# Fitting a minibinder to pyridoxamine 5'-phosphate oxidase

A protein surface that mixes oily side chains with polar groups poses a chemical problem: a binder must cover the former without stranding the latter away from hydrogen-bond partners. Here that surface belongs to pyridoxamine 5'-phosphate oxidase from Pseudomonadota, and the candidate is a 68-residue minibinder.

Target sequence: MMISDDCQWSQQEILSFLAAAKIPLRASFCNTKNEPMICSLWFKSDGITLWAASHENSYLIKQLKHNQTISFEVSTNEYPYKGVRGKATVELVKNNADAILHELIDKYLGNSNNQLATWLLSRASNEYAIKITPSHINSWDFSDRMPDQQQ

Starting design: SEEENKERIRKLAKKLEKEGKMSAEFVNFFIKHVLDESGAKFTDEEVEEIAKHQAIIFPALFNFDDEQ

A model of the two together, with the target as the first chain:
Amino acid sequence: MMISDDCQWSQQEILSFLAAAKIPLRASFCNTKNEPMICSLWFKSDGITLWAASHENSYLIKQLKHNQTISFEVSTNEYPYKGVRGKATVELVKNNADAILHELIDKYLGNSNNQLATWLLSRASNEYAIKITPSHINSWDFSDRMPDQQQ
Amino acid sequence: SEEENKERIRKLAKKLEKEGKMSAEFVNFFIKHVLDESGAKFTDEEVEEIAKHQAIIFPALFNFDDEQ
């Protein structure tokens, strides 16, 4: 994995941000017509490797079977602006999809919606885990450069 | 009853649609595939929480019948 020369965070700071973030990952991918597409994904990190999940019949999975190259971003929507973006290769994996789906549900839903969680898990045998391996990564953190107007 | 609860939740989903908090496509998906299939009794708070996640849930699950 290559870290950009202008990257503001160290590798450890990037890992810490991704491990703590509950912000959805935005993935940019190409459809079969080479048109850019974007979607939001629940994700978890395992070191620098990122994991998501999607149903095997989803539009996303069908496009990723044709082109495994994506860009991604995890960033704050509120001031101060900070985040991580990169390029990655994806691998679609069946054998741990149930475990990944469980972890994503725990991370983003917790115990707040057991009925939705049960329904999502009932479909787990038809899920792919999406293994996201970053090839290039950059980060920004404008906390110190932006005017302190919000106290 | 379960049927009364499902009807209440359908009305809530339609209300959320009119308020711009759920898309029309997600309402149809939620009623057909989550509410009617689950047999679950959702609370109003659970439905509103689902609405917050529709942008994640819907792209991951939509196009089940779309081969292209």

Binding has not been measured; every structure and outcome here is a computer prediction. Each mutant is compared with the working design, the best binder so far, which changes only where stated. Initially, the model cannot place the binder reliably on the target.

## Helix 2 and the chain ends

Would you expect serine 1 to glycine plus histidine 33 to asparagine to help engagement? Neither original residue, at the chain's start or in helix 2, has dependable contacts.

Prediction: No, engagement seems unaffected. Gly1 finds no steady partner, while the Asn33 backbone hydrogen-bonds to target Trp119 without evident benefit.

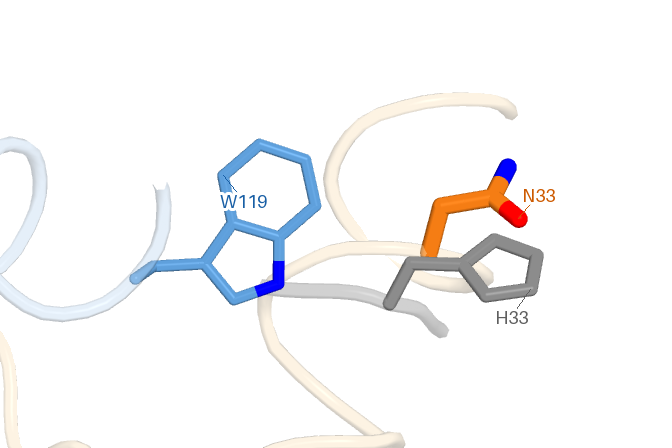
Histidine 33 to asparagine appears beside target Trp119, with the old side chain gray, the new orange and the target blue. Here and below, any dashes link polar atoms that lie close in one sampled model; some don't hold up in repeat predictions, and the text doesn't count them.

Would skipping aspartate 66 to serine, in the still unplaced tail loop, mean missing a better binder?

Prediction: No, it should bind about the same. Removing this charge leaves the placement uncertain.

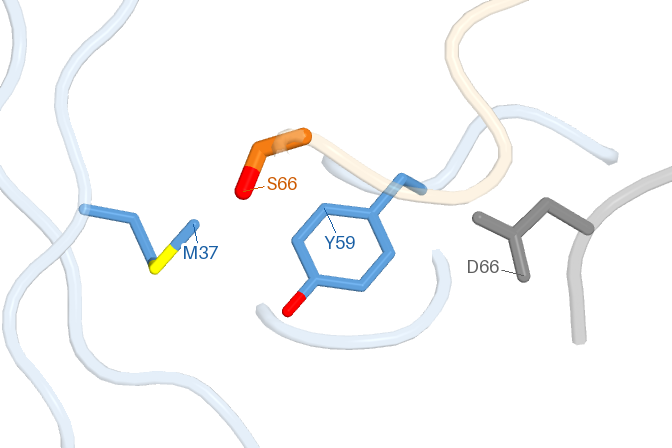
Aspartate 66 to serine is overlaid on the new pose near target Met37 and Tyr59.

Does phenylalanine 64 to asparagine, another tail position without established partners, render the binder less effective?

Prediction: No, it looks equally effective. Trading the ring for an amide reveals no reliable contacts.

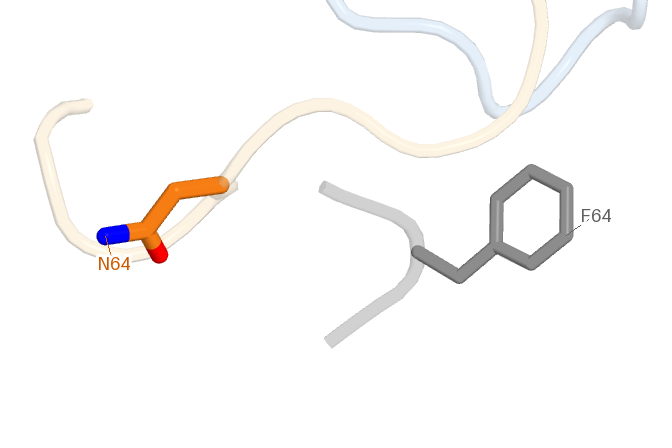
Phenylalanine 64 to asparagine is overlaid on the new pose, with no target residue nearby.

Should glutamate 67 to aspartate, shortening an acid in the unplaced tail, help engagement?

Prediction: No, little change is expected. The charge is preserved, and the binder's position remains unresolved.

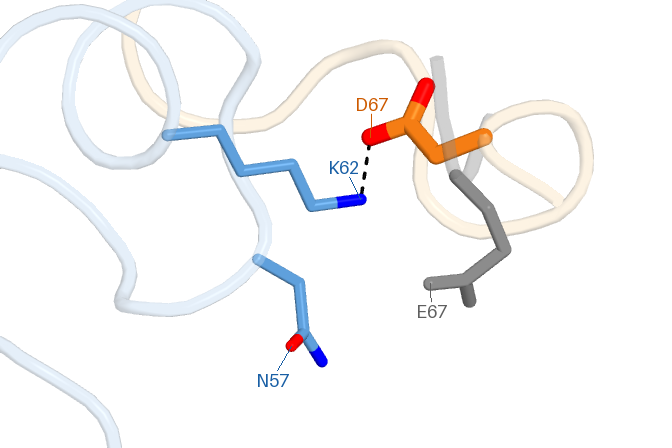
Glutamate 67 to aspartate appears with target Asn57 and Lys62.

## The helical faces and the tail

Would dropping glutamate 46 to lysine mean missing a better binder? This helix 3 acid has no assignable contacts.

Prediction: No, computed binding declines. Charge reversal may be unfavorable, but without a trustworthy pose, contacts cannot explain it.

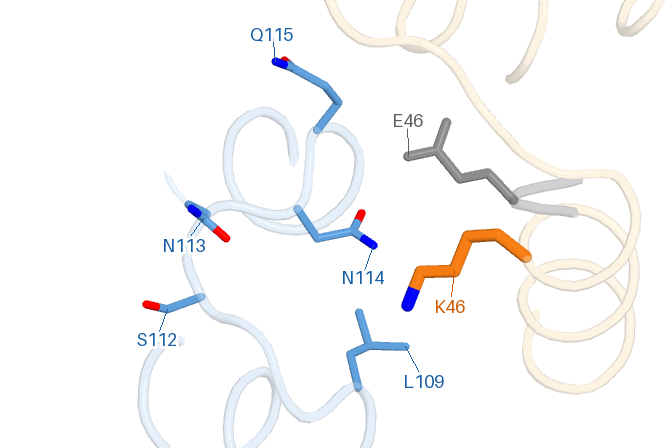
Glutamate 46 to lysine appears with target Asn113, Asn114 and Gln115.

Does valine 34 to isoleucine render the binder less effective? The valine, in helix 2, has no established partner.

Prediction: No, it should be more effective, and it becomes the working design. The binder now settles into place with Ile34 against target Trp119. The extra carbon probably helps it reach that broad, hydrophobic ring.

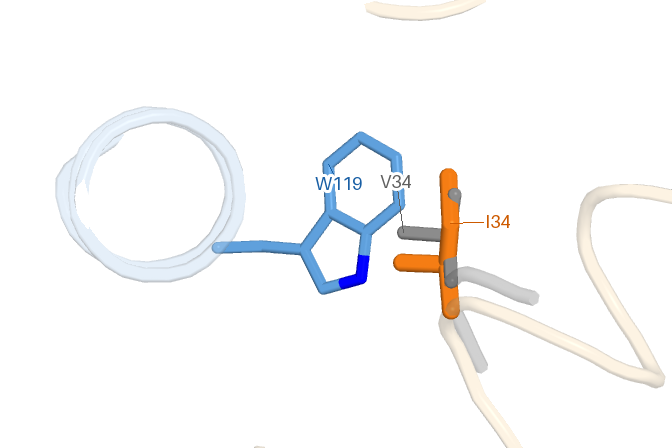
Valine 34 to isoleucine appears beside target Trp119.

Would you expect glutamate 46 to tyrosine to help? Glu46 now rests against target Asn113 and Gln115, its backbone hydrogen-bonding to Asn113.

Prediction: No, it should hinder engagement severely. Reliable placement is lost. Since lysine also fares poorly, this polar patch may prefer glutamate's charge or shape.

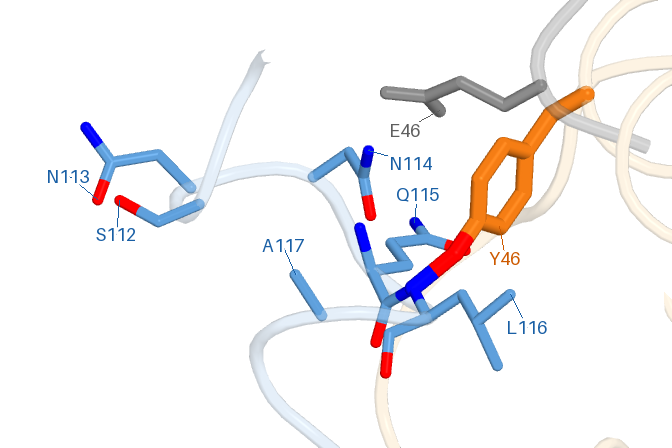
Glutamate 46 to tyrosine appears with target Asn113, Gln115 and Leu116.

Would omitting glutamate 67 to tyrosine forfeit a better binder? This tail glutamate has no steady partner.

Prediction: No, binding looks much the same. Tyrosine finds no partner either, suggesting, as aspartate does, that this position contributes little.

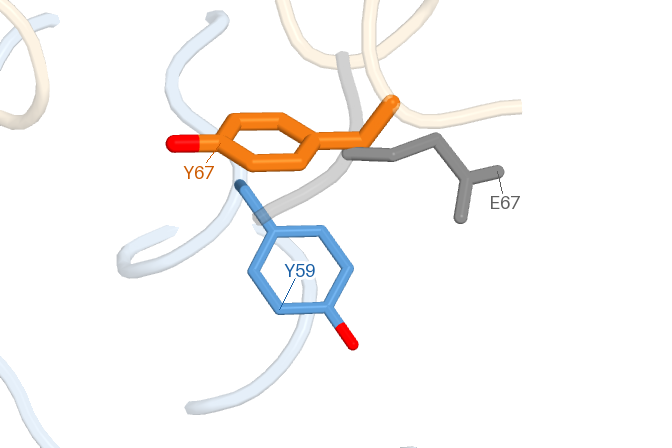
Glutamate 67 to tyrosine appears with target Tyr59.

Does glutamate 49 to aspartate plus isoleucine 56 to valine weaken the binder? In helix 3, Glu49 hydrogen-bonds to target Ser112, while Ile56 nestles among target Pro24, Ser40, Leu41 and Trp42.

Prediction: No, it should be equally effective. Asp49 touches and hydrogen-bonds to target Asn113, Val56 keeps the same neighbors, and binder Asn63 gains contact with target Tyr59. Both shorter residues apparently preserve the local chemistry.

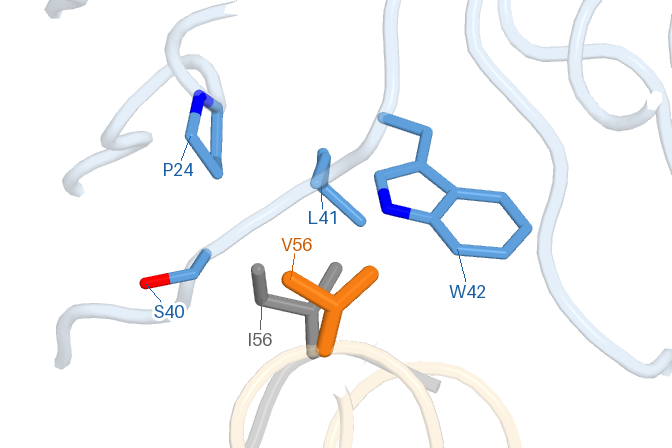
Isoleucine 56 to valine appears among target Pro24, Ser40, Leu41 and Trp42.

Should phenylalanine 62 to glycine help engagement? This ring, at the tail's start, makes no lasting target contact.

Prediction: No, engagement seems unchanged. Gly62 only grazes target Ser58, and the ring appears dispensable.

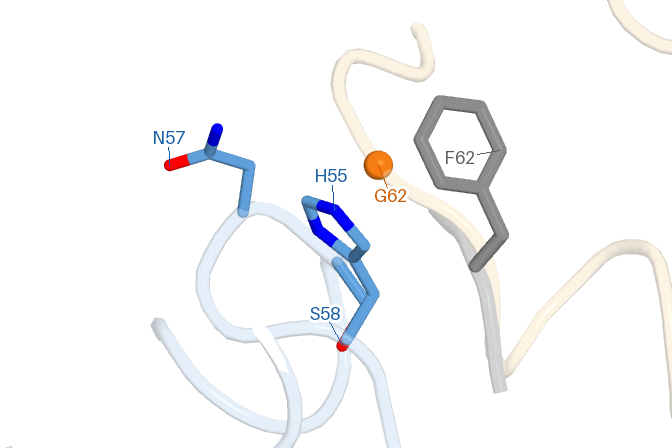
Phenylalanine 62 to glycine is overlaid on the new pose near target His55, Asn57 and Ser58.

Would passing over isoleucine 34 to threonine mean missing a better binder? Ile34 lies against target Trp119.

Prediction: No, modelled binding declines, and placement becomes uncertain. Threonine is polar and about valine's size, so Trp119 probably favors the larger nonpolar partner.

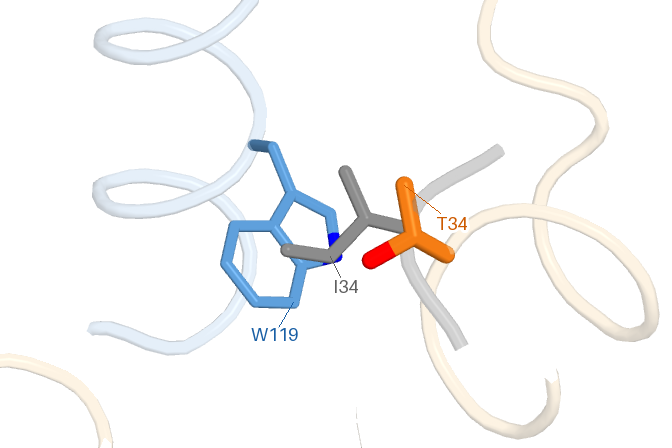
Isoleucine 34 to threonine appears beside target Trp119.

## Where helix 3 meets the tail

Does phenylalanine 58 to methionine render the binder less effective? Phe58, in helix 3, has no consistent target partner.

Prediction: No, it looks equally effective. Met58 has no partner either. Binder Glu37 gains a salt bridge to target Arg123, without apparent net benefit.

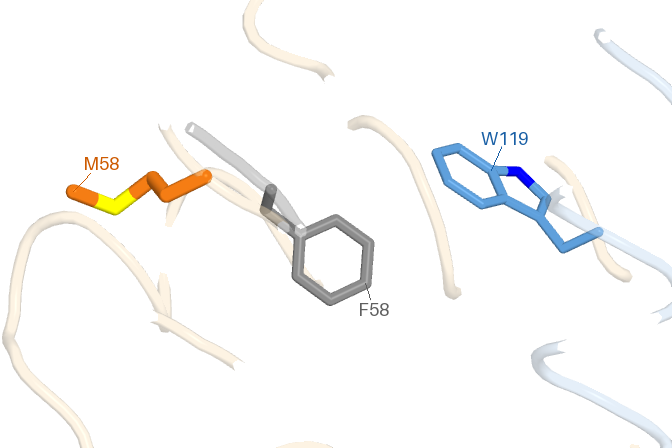
Phenylalanine 58 to methionine appears with target Trp119.

Would you expect alanine 60 to serine to help? The Ala60 backbone hydrogen-bonds to target Ser54 and to the backbone of target His55.

Prediction: No, engagement seems unaffected. Serine keeps these bonds, presumably because they depend on the main chain.

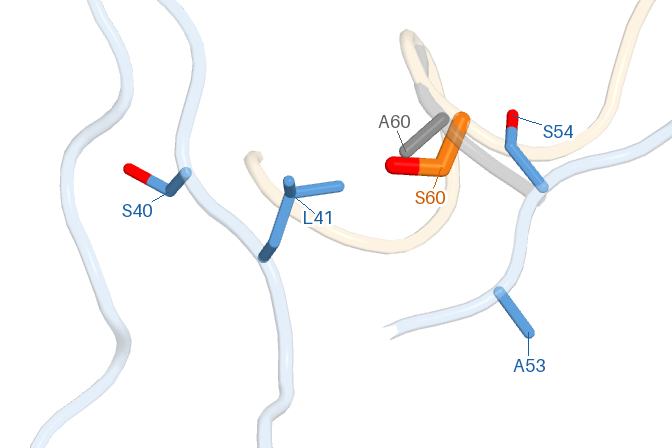
Alanine 60 to serine appears with target Ser40, Leu41, Ala53 and Ser54.

Would leaving out leucine 61 to tryptophan cost a better binder? Leu61, ending helix 3, brushes target His55, Leu120 and Glu127.

Prediction: No, it should bind about the same. Trp61 holds no steady contact, and binder Ala40 loses contact with target Gln115. Bulk alone seems insufficient.

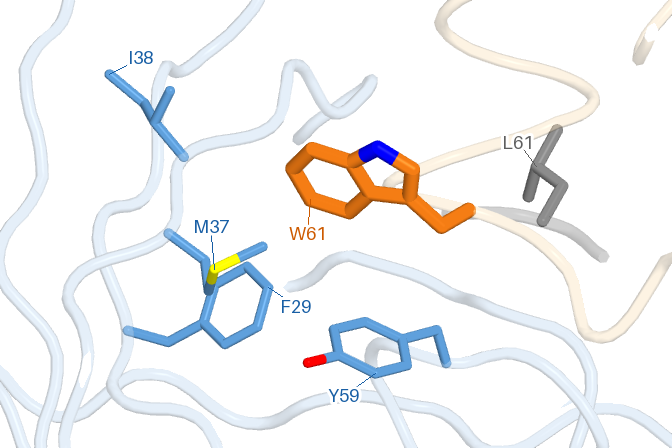
Leucine 61 to tryptophan is overlaid on the new pose near target Phe29, Met37, Ile38 and Tyr59.

Does proline 59 to serine plus leucine 61 to tyrosine weaken the binder? Pro59 skims target Ser58, and Leu61 lightly meets target His55, Leu120 and Glu127.

Prediction: No, it should be more effective, and both replacements enter the working design. Tyr61 fits against target His55, Trp119, Leu120, Arg123 and Glu127, hydrogen-bonding to Glu127. Ser59 grazes target Cys39, Ser40, Ser54, Ser58 and Leu60, while binder Phe62 and target Tyr59 gain a hydrogen bond between their backbones. A hydroxyl-tipped ring plausibly suits this partly oily, partly charged pocket, and removing proline may free the backbone. Neither replacement can be credited alone.

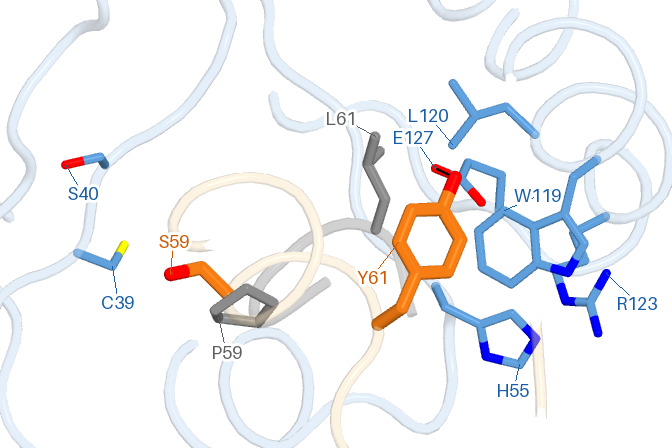
Proline 59 to serine and leucine 61 to tyrosine appear with target Ser40, His55, Trp119, Arg123 and Glu127.

Should phenylalanine 62 to alanine help engagement? Phe62 now meets target Tyr59 backbone to backbone.

Prediction: Yes, it should help, and the working design takes it. Ala62 keeps that bond, and binder Asp66 gains a hydrogen bond to target Gln63. A smaller side chain may let the tail settle. Glycine's neutral result could reflect its flexibility or the earlier design, which lacks this backbone bond.

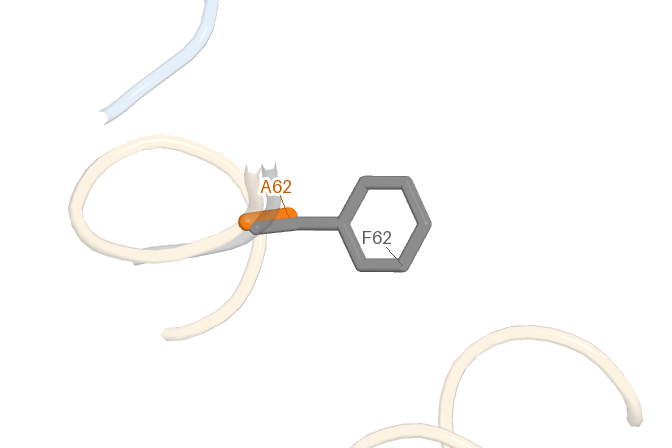
Phenylalanine 62 to alanine appears with no target residue close enough to draw.

## The edge of helix 2 and the body of helix 3

Would dropping histidine 33 to tyrosine plus glutamate 37 to alanine mean missing a better binder? The His33 backbone hydrogen-bonds to target Trp119, and loop residue Glu37 brushes target Arg123.

Prediction: No, computed binding declines. Tyr33 keeps the backbone bond, Ala37 has no steady partner, and binder Asp66 loses its bond to target Gln63. Removing an acid near arginine may cost attraction, but the tyrosine could also be responsible.

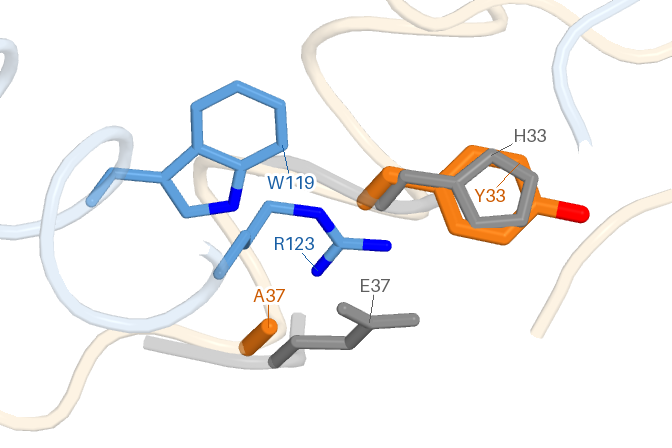
Histidine 33 to tyrosine and glutamate 37 to alanine appear with target Trp119 and Arg123.

Does glutamate 49 to leucine render the binder less effective? Glu49 hydrogen-bonds to target Ser112.

Prediction: No, it should be more effective, and it joins the working design. Leu49 lies against target Leu109 and Leu116. Binder Glu46 leaves target Asn113 to touch Asn114 and hydrogen-bond to the Gln115 backbone. Binder Asp66 reaches target Asn31, while binder Phe29 loses contact with target Trp119. Covering the leucines probably outweighs the polar bond that glutamate or aspartate offers.

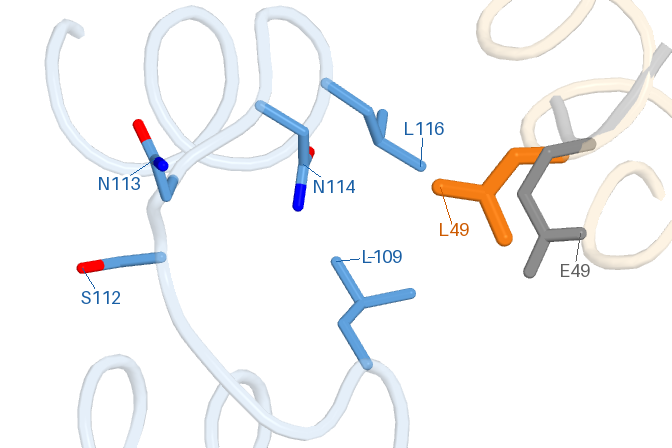
Glutamate 49 to leucine appears with target Leu109, Ser112 and Leu116.

## The whole interface

The best design carries valine 34 to isoleucine, glutamate 49 to leucine, proline 59 to serine, leucine 61 to tyrosine and phenylalanine 62 to alanine. It is predicted to bind far better than the start, with a confidently modelled interface.

Final design: SEEENKERIRKLAKKLEKEGKMSAEFVNFFIKHILDESGAKFTDEEVELIAKHQAIIFSAYANFDDEQ

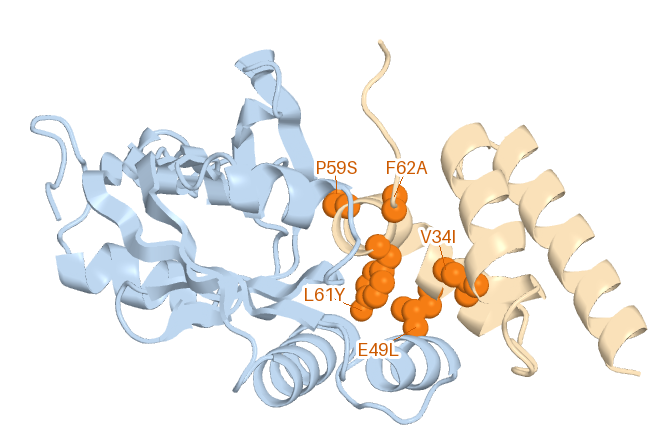
The final complex shows the target in pale blue and the binder in pale orange, with changed side chains as orange spheres.

The predictions favor aliphatic side chains over the target's hydrophobic surface: binder Ile34 on target Trp119, binder Leu49 on target Leu109 and Leu116, and binder Ile50 and Ile57 also on Leu116. Binder His53 hydrogen-bonds to target Trp42, which also accepts a branched, nonpolar neighbor at binder position 56.

Where the surface is more polar, they favor binder Glu46 beside target Asn114 and Gln115, and binder Ser59 and Tyr61 together, hydrogen-bonding to the target's Ser40 backbone and Glu127, respectively. Small residues suit binder positions 60 and 62, which bond through their backbones, while the tail's Asn63, Phe64 and Asp66 gather around target Asn57, Tyr59 and Lys62.

They argue against threonine at binder position 34, lysine or tyrosine at 46, and Tyr33 combined with Ala37. Adding a large ring that finds no partner, as with binder Trp61 or Tyr67, brings no predicted gain.